# Fitting an antibody to a greasy, acid-studded helical surface

How does an antibody grip a surface that mixes oil with charge? The target here is the small terminase subunit of an unclassified Caudoviricetes phage, or possibly one domain of it. At this largely helical site, methionine, leucine and aromatic side chains lie among glutamates. Covering the nonpolar groups is generally favorable, but covering a carboxylate costs energy unless something replaces the water around it.

The target sequence: MINHYARATPNTRQGKLIEKAMEQAVKETAIKHGNYRDRLQAIELLFFEGYSVPKVSMILSFSERTIQRWKIDFVNSVGKNAGF

The starting antibody Fv: VH: QVQLQQPGAELVKPGASVKLSCKASGYFFSFFYIHWVKQRPGRGLEWIGRIYISDGDTAYNEKFKSKATLTVDKPSSTAYMALSSLTSADSAVYYCARTAQYVITDLRYWGQGTTLTVSS VL: QAVVTQESALTTSPGETVTLTCRSSTGAVTTSNYANWVQEKPDHLFTGLIGGMLSPFPGVPARFSGSLIGDKAALTITGGQTEDEAIYFCALWLSGQFVFGGGTKLTVL

Co-folded model of the target and the binder:
Amino acid sequence: MINHYARATPNTRQGKLIEKAMEQAVKETAIKHGNYRDRLQAIELLFFEGYSVPKVSMILSFSERTIQRWKIDFVNSVGKNAGF
Amino acid sequence: QVQLQQPGAELVKPGASVKLSCKASGYFFSFFYIHWVKQRPGRGLEWIGRIYISDGDTAYNEKFKSKATLTVDKPSSTAYMALSSLTSADSAVYYCARTAQYVITDLRYWGQGTTLTVSS
Amino acid sequence: QAVVTQESALTTSPGETVTLTCRSSTGAVTTSNYANWVQEKPDHLFTGLIGGMLSPFPGVPARFSGSLIGDKAALTITGGQTEDEAIYFCALWLSGQFVFGGGTKLTVL
């Protein structure tokens, strides 16, 4: 669901709502986590560049479990900020 | 689909100024840098500078600090590069390219380039 | 001032493997230099192939790979195709800026 919306055209009403929720999720990640730079780098690779979890794991040298956890944390934050 | 749209050509006279545009679509514009690159025939590519869209923060190649000014208009999703005091050495193709904030280093998407001709 | 150096031209044939290299005047190229490889086709059509993490972007043909070999960044085309005839630029992140190589013209005969 969030993966689909993250690839949505941002100039649509739906895209603008998701962009705003993502901006808030990025701010929350930076507040909550000391490793926020690693987390947000993973998020950009996953959602903006379209790499798979196994590929991001190899690129950044974190376990797939770690990358999947960071993905889920971000998706949940976006959903919360979008009112899901 | 990510697109960076640039005008194909600009023809200007020596001594004038020009403002080149790069209109972004298909992605969340505020999360990215726009980089500007100069290409002259036989001279390769030169990085001019970058602007972060969210806050307008800029960085320039020292060679271009007195020549180029980077700005952004967030409502129109458009980045601009103004070039001043044009000479024939400024005749080139100028590209915009996008990178993300934390993966600053992925030059995946490029504009088609604007061919600037400075001629009397 | 940093200089990034590439072979000026290379010739290959369809099906052959060719490796393009990218050297920095500042020292060995490392993962912290975020080497990118960008393909230029006629009429000034620029497309990124390899990102700064040495991985092909999604959708890039599998024959393209990025690596570090000794002190250099490398682009390897395994089983080259006639449509791979292009100019290939590397870009290195050096002291807060991209520095481009002079480009390698790859001819596929």

Residues are numbered sequentially along each chain, not by an antibody scheme. All structures and outcomes here are computed rather than measured, so every statement about binding is a prediction from a modelled interface.

At the start, heavy-chain CDR-H1 lies against the target's Glu19, Met22, Glu23 and Phe48. CDR-H3 runs along target Leu40, Gln41, Glu44 and Leu45, while light-chain CDR-L2 meets target Tyr51 and Ile59. Each candidate is made from the best design so far, called the template, and is compared with it.

## Heavy-chain Y52R and light-chain L94Y

What happens when a CDR-H2 tyrosine becomes arginine and a CDR-L3 leucine becomes tyrosine?

Result: The modelled interaction gets much stronger, and this candidate becomes the template. Neither position touches the target steadily, before or after, so direct contacts do not explain the gain. An effect on loop shape or overall charge is possible. Because the substitutions arrive together, neither can take the credit alone.

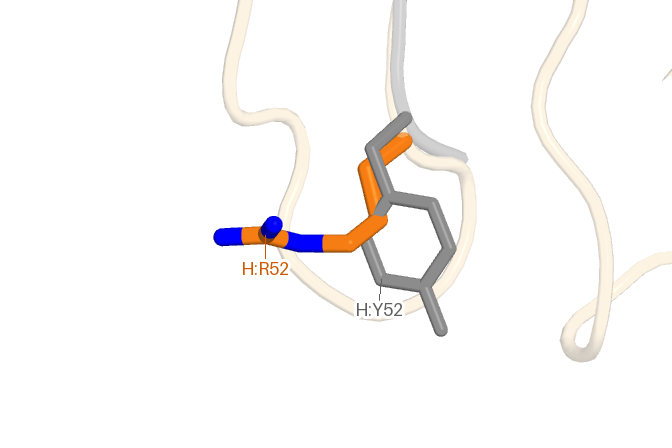
Heavy-chain Y52R, with the old side chain gray and the new one orange; target residues, blue in these close-ups, are too distant to be drawn here. The close-ups each come from a single predicted structure, whose polar contacts are dashed; some don't hold up in repeat predictions, and the text doesn't count them.

## Heavy-chain F29H

Can histidine stand in for this CDR-H1 phenylalanine?

Result: The modelled interaction gets much weaker, and the template is kept. Heavy-chain Phe29 only grazes target Glu19, yet with histidine the complex has no reliably predicted arrangement. Phenylalanine at this point in an antibody commonly tucks inward and supports the loop, so a more polar ring may unsettle the neighbors that do face the target.

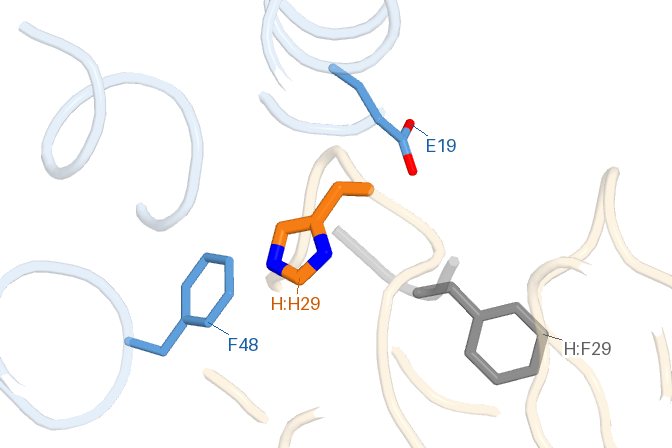
Heavy-chain F29H near target Glu19 and Phe48, with the candidate laid onto the template's pose.

## Heavy-chain F31H

How does the same exchange fare two positions along the loop?

Result: Here too the modelled interaction gets much weaker, so Phe31 stays. This heavy-chain ring rests against target Met22, Glu23 and Phe48. With histidine, the placement of the antibody is too uncertain for new contacts to be read. A likely reason for the loss is that methionine and phenylalanine are better matched by a nonpolar ring than by a smaller, polar imidazole.

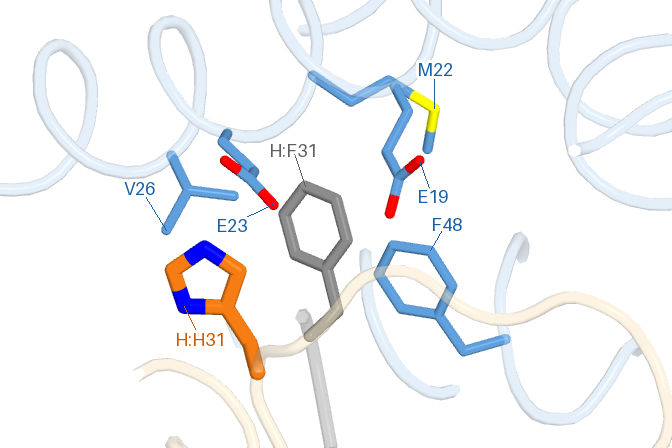
Heavy-chain F31H with target Glu19, Met22, Glu23, Val26 and Phe48.

## Heavy-chain I53V

What does removing one carbon from a CDR-H2 isoleucine do?

Result: The modelled interaction gets stronger, and Val53 joins the template. Neither isoleucine nor valine makes lasting contact with the target, which leaves the gain unexplained at the interface. Valine keeps the branched, nonpolar character and may simply fit better within the antibody.

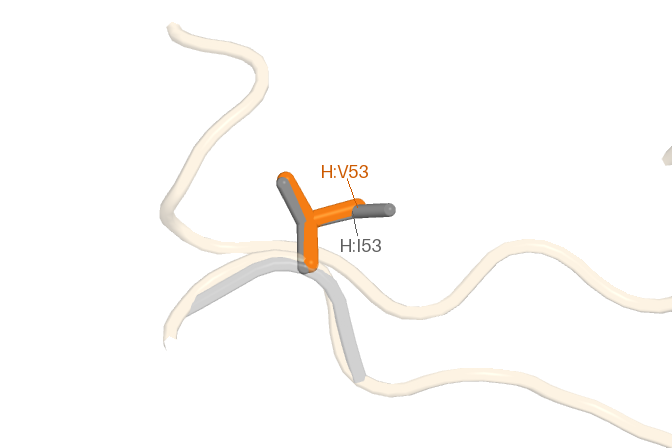
Heavy-chain I53V, with no target residue near enough to be drawn.

## Heavy-chain A100H

Suppose a small CDR-H3 alanine grows into histidine: what follows?

Result: The modelled interaction gets weaker, and the substitution is dropped. Heavy-chain Ala100 sits against target Glu44. Histidine keeps that contact, reaches target Phe48 and Glu49, and hydrogen-bonds to Glu49.

The surroundings shift as well. Heavy-chain Phe31, Tyr102 and Ile104 pick up packing on target Glu19, Val26 and Gln41, respectively. However, heavy-chain Gln101 loses its backbone hydrogen bond to target Glu44, Ser30 loses its bond to target Glu23, and Tyr102 leaves target Arg37. The larger side chain appears to buy its own contacts by displacing better ones.

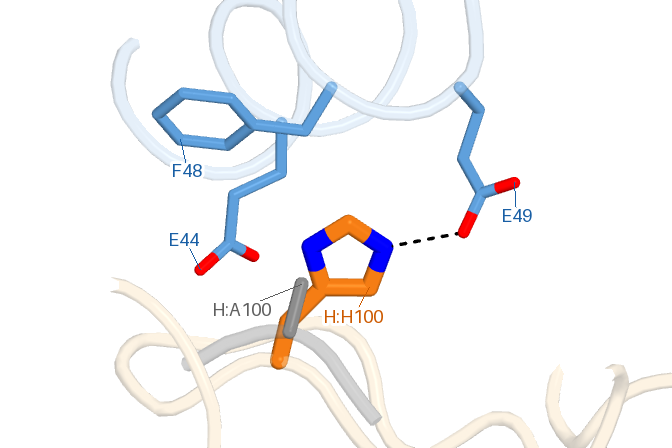
Heavy-chain A100H with target Glu44, Phe48 and Glu49.

## Heavy-chain I104E

What if a CDR-H3 isoleucine gives way to negatively charged glutamate?

Result: The modelled interaction gets stronger, so Glu104 is carried forward. Neither side chain engages the target consistently, and no new salt bridge accounts for the change. If the position faces water, glutamate may suit it better than a greasy side chain, though that is only an inference.

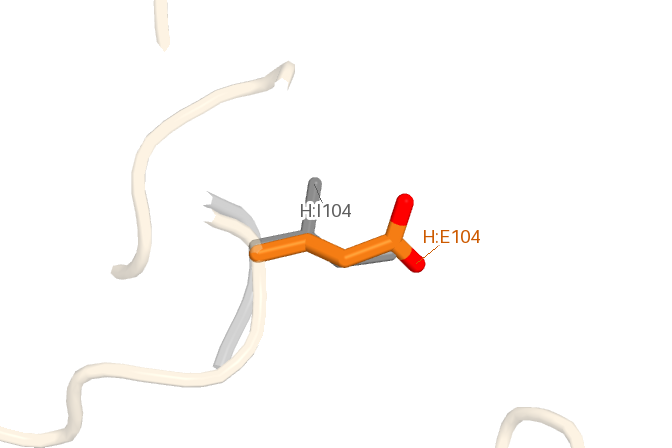
Heavy-chain I104E, with no target residue within drawing range.

## Heavy-chain F32Y

Does adding a hydroxyl to this CDR-H1 ring matter?

Result: It does: the modelled interaction gets weaker, and the template retains Phe32. Both rings lie against target Phe48, so the contacts do not show why. The hydroxyl gains no hydrogen bond to the target, and it may pay for shedding water without receiving anything in return.

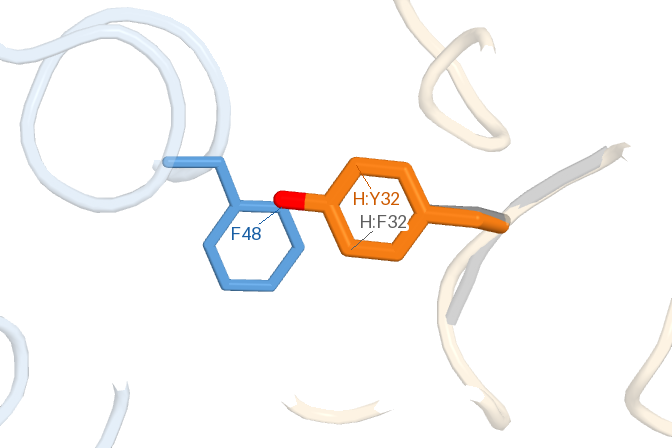
Heavy-chain F32Y beside target Phe48.

## Heavy-chain R98K

At the base of CDR-H3, how does lysine compare with arginine?

Result: With lysine, the modelled interaction gets much weaker, and Arg98 remains. In the starting design this heavy-chain arginine forms a salt bridge with target Glu49, but in the template it only brushes Phe48 and Glu49. Lysine has no steady contact at all.

Elsewhere, heavy-chain Phe28 moves off target Pro10 and Gly15 toward Phe48, heavy-chain Tyr27 settles on Pro10, and heavy-chain Tyr102 loses target Tyr36. Since the charge is conserved, these shifts suggest that arginine's broad guanidinium group helps hold the loops in position.

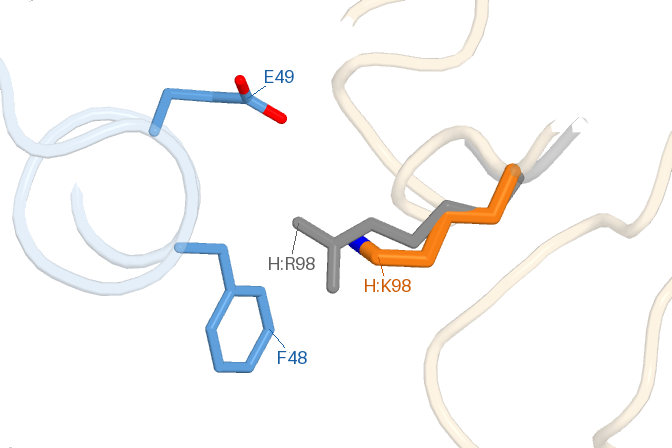
Heavy-chain R98K with target Phe48 and Glu49.

## Heavy-chain F28W and light-chain F57I

What comes of enlarging a CDR-H1 ring while replacing a CDR-L2 ring with isoleucine?

Result: The modelled interaction gets much weaker, and neither substitution is kept. Heavy-chain Phe28 nestles among target Ala6, Pro10, Gly15, Ile18, Glu19 and Met22. Tryptophan keeps most of these, loses Ala6, and adds Ala8 and Phe48. Light-chain Phe57 skims target Glu49 and Tyr51, whereas isoleucine skims only Tyr51. The larger ring may fit awkwardly, the light-chain loop may lose support, or both; this candidate cannot separate the two.

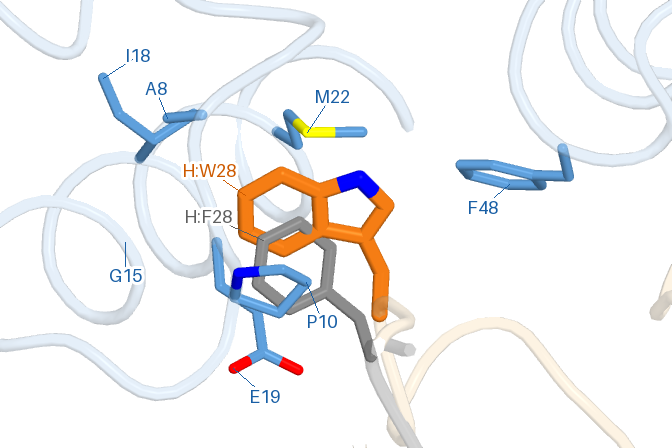
Heavy-chain F28W among target Ala8, Pro10, Gly15, Ile18, Glu19, Met22 and Phe48.

## Heavy-chain Y27N

What is the effect of trading a CDR-H1 tyrosine for a small amide?

Result: The modelled interaction gets much weaker, leaving the template unchanged. Heavy-chain Tyr27 only lightly touches target Ala6 and Pro10. Asparagine looks busier: it makes a backbone-to-backbone hydrogen bond with target Thr9, bonds to the backbone of Pro10, and packs against Gly15.

Next door, heavy-chain Phe28 gains a backbone hydrogen bond to target Glu19 and contact with Phe48, but it leaves Pro10 and Gly15. Heavy-chain Tyr102 also loses target Tyr36. The same losses accompany R98K, which suggests that the original seating of these rings is worth more than the added bonds.

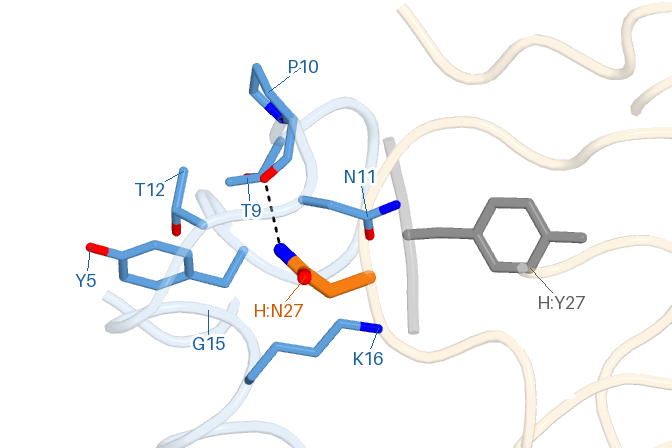
Heavy-chain Y27N near target Thr9, Pro10 and Gly15, with the template laid onto the candidate's pose.

## Light-chain F57V

What happens when the CDR-L2 phenylalanine alone changes, this time to valine?

Result: The modelled interaction gets weaker, so Phe57 is retained. Like isoleucine, valine keeps a glancing contact with target Tyr51 and loses the one with Glu49. The ring may therefore help shape this loop or fill the edge of the interface. The light-chain substitution could have contributed to the earlier paired loss, but valine does not tell us by how much.

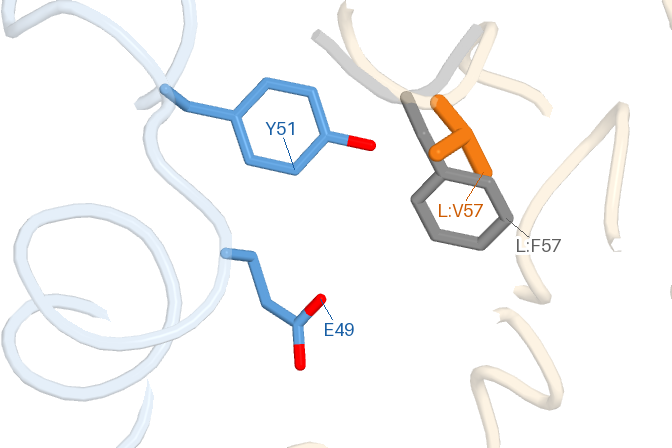
Light-chain F57V with target Glu49 and Tyr51.

## Heavy-chain S30L

How does leucine do in place of a CDR-H1 serine?

Result: The modelled interaction stays about the same, and the template keeps serine. Heavy-chain Ser30 hydrogen-bonds to target Glu19 and Glu23 in the starting design, but by now it is only marginally in touch with them. Leucine packs against both, and heavy-chain Phe31 gains contact with Glu19. Nonpolar bulk beside carboxylates plausibly costs about as much in lost hydration as it earns in packing.

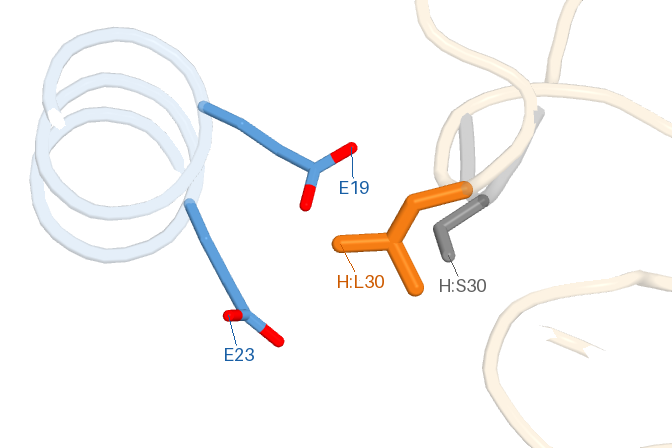
Heavy-chain S30L with target Glu19 and Glu23.

## Heavy-chain Y102F and light-chain P56A

What if a CDR-H3 tyrosine loses its hydroxyl while a CDR-L2 proline becomes alanine?

Result: The modelled interaction is essentially unchanged, and the pair is not adopted. Like heavy-chain Tyr102, phenylalanine lies against target Tyr36, Arg37, Leu40, Gln41 and Glu44, with backbone hydrogen bonds to Gln41 and Glu44. Light-chain Ala56 preserves proline's backbone bond to target Tyr51. Neither the hydroxyl nor the proline ring seems essential, although opposing effects could be cancelling.

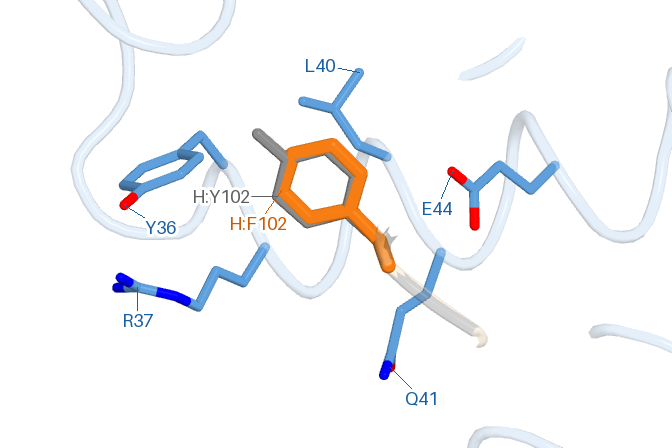
Heavy-chain Y102F with target Tyr36, Arg37, Leu40, Gln41 and Glu44.

## Heavy-chain Y102N

And what if that CDR-H3 tyrosine becomes asparagine instead?

Result: The modelled interaction gets weaker, and Tyr102 stays. Asparagine keeps the backbone bonds and the packing on target Leu40, Gln41 and Glu44, and it adds a hydrogen bond to Glu44. It no longer reaches target Tyr36 or Arg37, and heavy-chain Phe28 loses target Gly15. Taken with the phenylalanine candidate, this suggests that the ring's breadth matters more than a polar group.

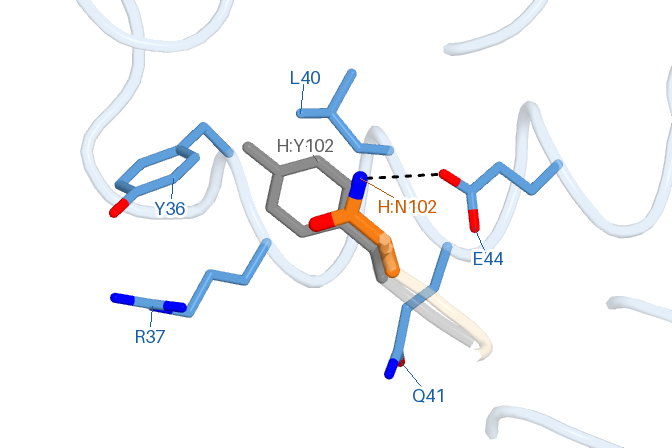
Heavy-chain Y102N with target Tyr36, Arg37, Leu40, Gln41 and Glu44.

## Heavy-chain F28H

How does histidine fare in the place of this CDR-H1 phenylalanine?

Result: The modelled interaction gets weaker, and the template holds on to Phe28. Of the phenylalanine's partners on the target, histidine keeps only Met22, giving up Ala6, Pro10, Gly15, Ile18 and Glu19. It gains a hydrogen bond to the backbone of target Tyr5, apparently poor compensation for leaving a largely nonpolar niche.

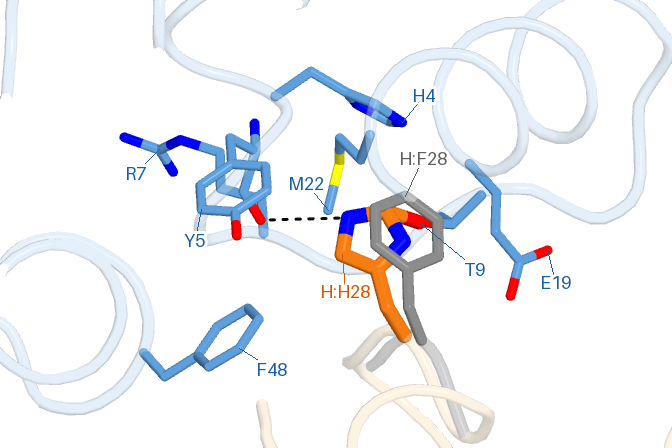
Heavy-chain F28H with nearby target residues including Tyr5, Glu19, Met22 and Phe48.

## The resulting design

The best design overall carries heavy-chain Y52R, I53V and I104E with light-chain L94Y. Its modelled interaction is much stronger than that of the starting antibody, and its interface is predicted with confidence.

Its sequences: VH: QVQLQQPGAELVKPGASVKLSCKASGYFFSFFYIHWVKQRPGRGLEWIGRIRVSDGDTAYNEKFKSKATLTVDKPSSTAYMALSSLTSADSAVYYCARTAQYVETDLRYWGQGTTLTVSS VL: QAVVTQESALTTSPGETVTLTCRSSTGAVTTSNYANWVQEKPDHLFTGLIGGMLSPFPGVPARFSGSLIGDKAALTITGGQTEDEAIYFCALWYSGQFVFGGGTKLTVL

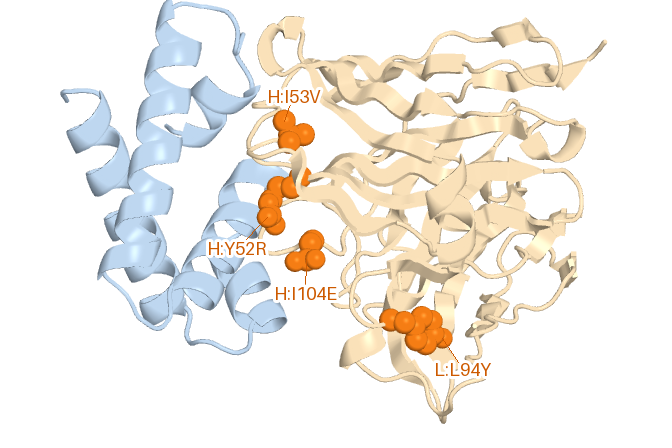
The whole final complex, with the target pale blue, the antibody pale orange, and side chains that differ from the start as orange spheres.

## What does this target want from a binder?

The predictions favor nonpolar aromatic rings in heavy-chain CDR-H1: Phe28 in the niche between target Pro10 and Met22, Phe31 across Met22 and Phe48, and Phe32 on Phe48. In CDR-H3 they favor a small Ala100 and a broad ring at position 102, probably either tyrosine or phenylalanine. The backbone of heavy-chain residues 101 to 103 hydrogen-bonds to target Glu44.

Other contacts complete the modelled interface, although their side-chain preferences are untested. Heavy-chain Val103 covers target Leu45, and heavy-chain Arg108 pairs with target Glu49. Light-chain Met53, Ser55 and Pro58 spread over the patch around target Tyr51 and Ile59.

The predictions also favor keeping heavy-chain Tyr27, Phe29 and Arg98 and light-chain Phe57, despite their faint contacts. They disfavor polar replacements for the CDR-H1 rings, extra bulk at heavy-chain position 100, and new hydrogen bonds that come at the expense of established packing. Every retained substitution lies at a position without steady target contact, so the computed gains here come from preserving the contact residues and adjusting their surroundings.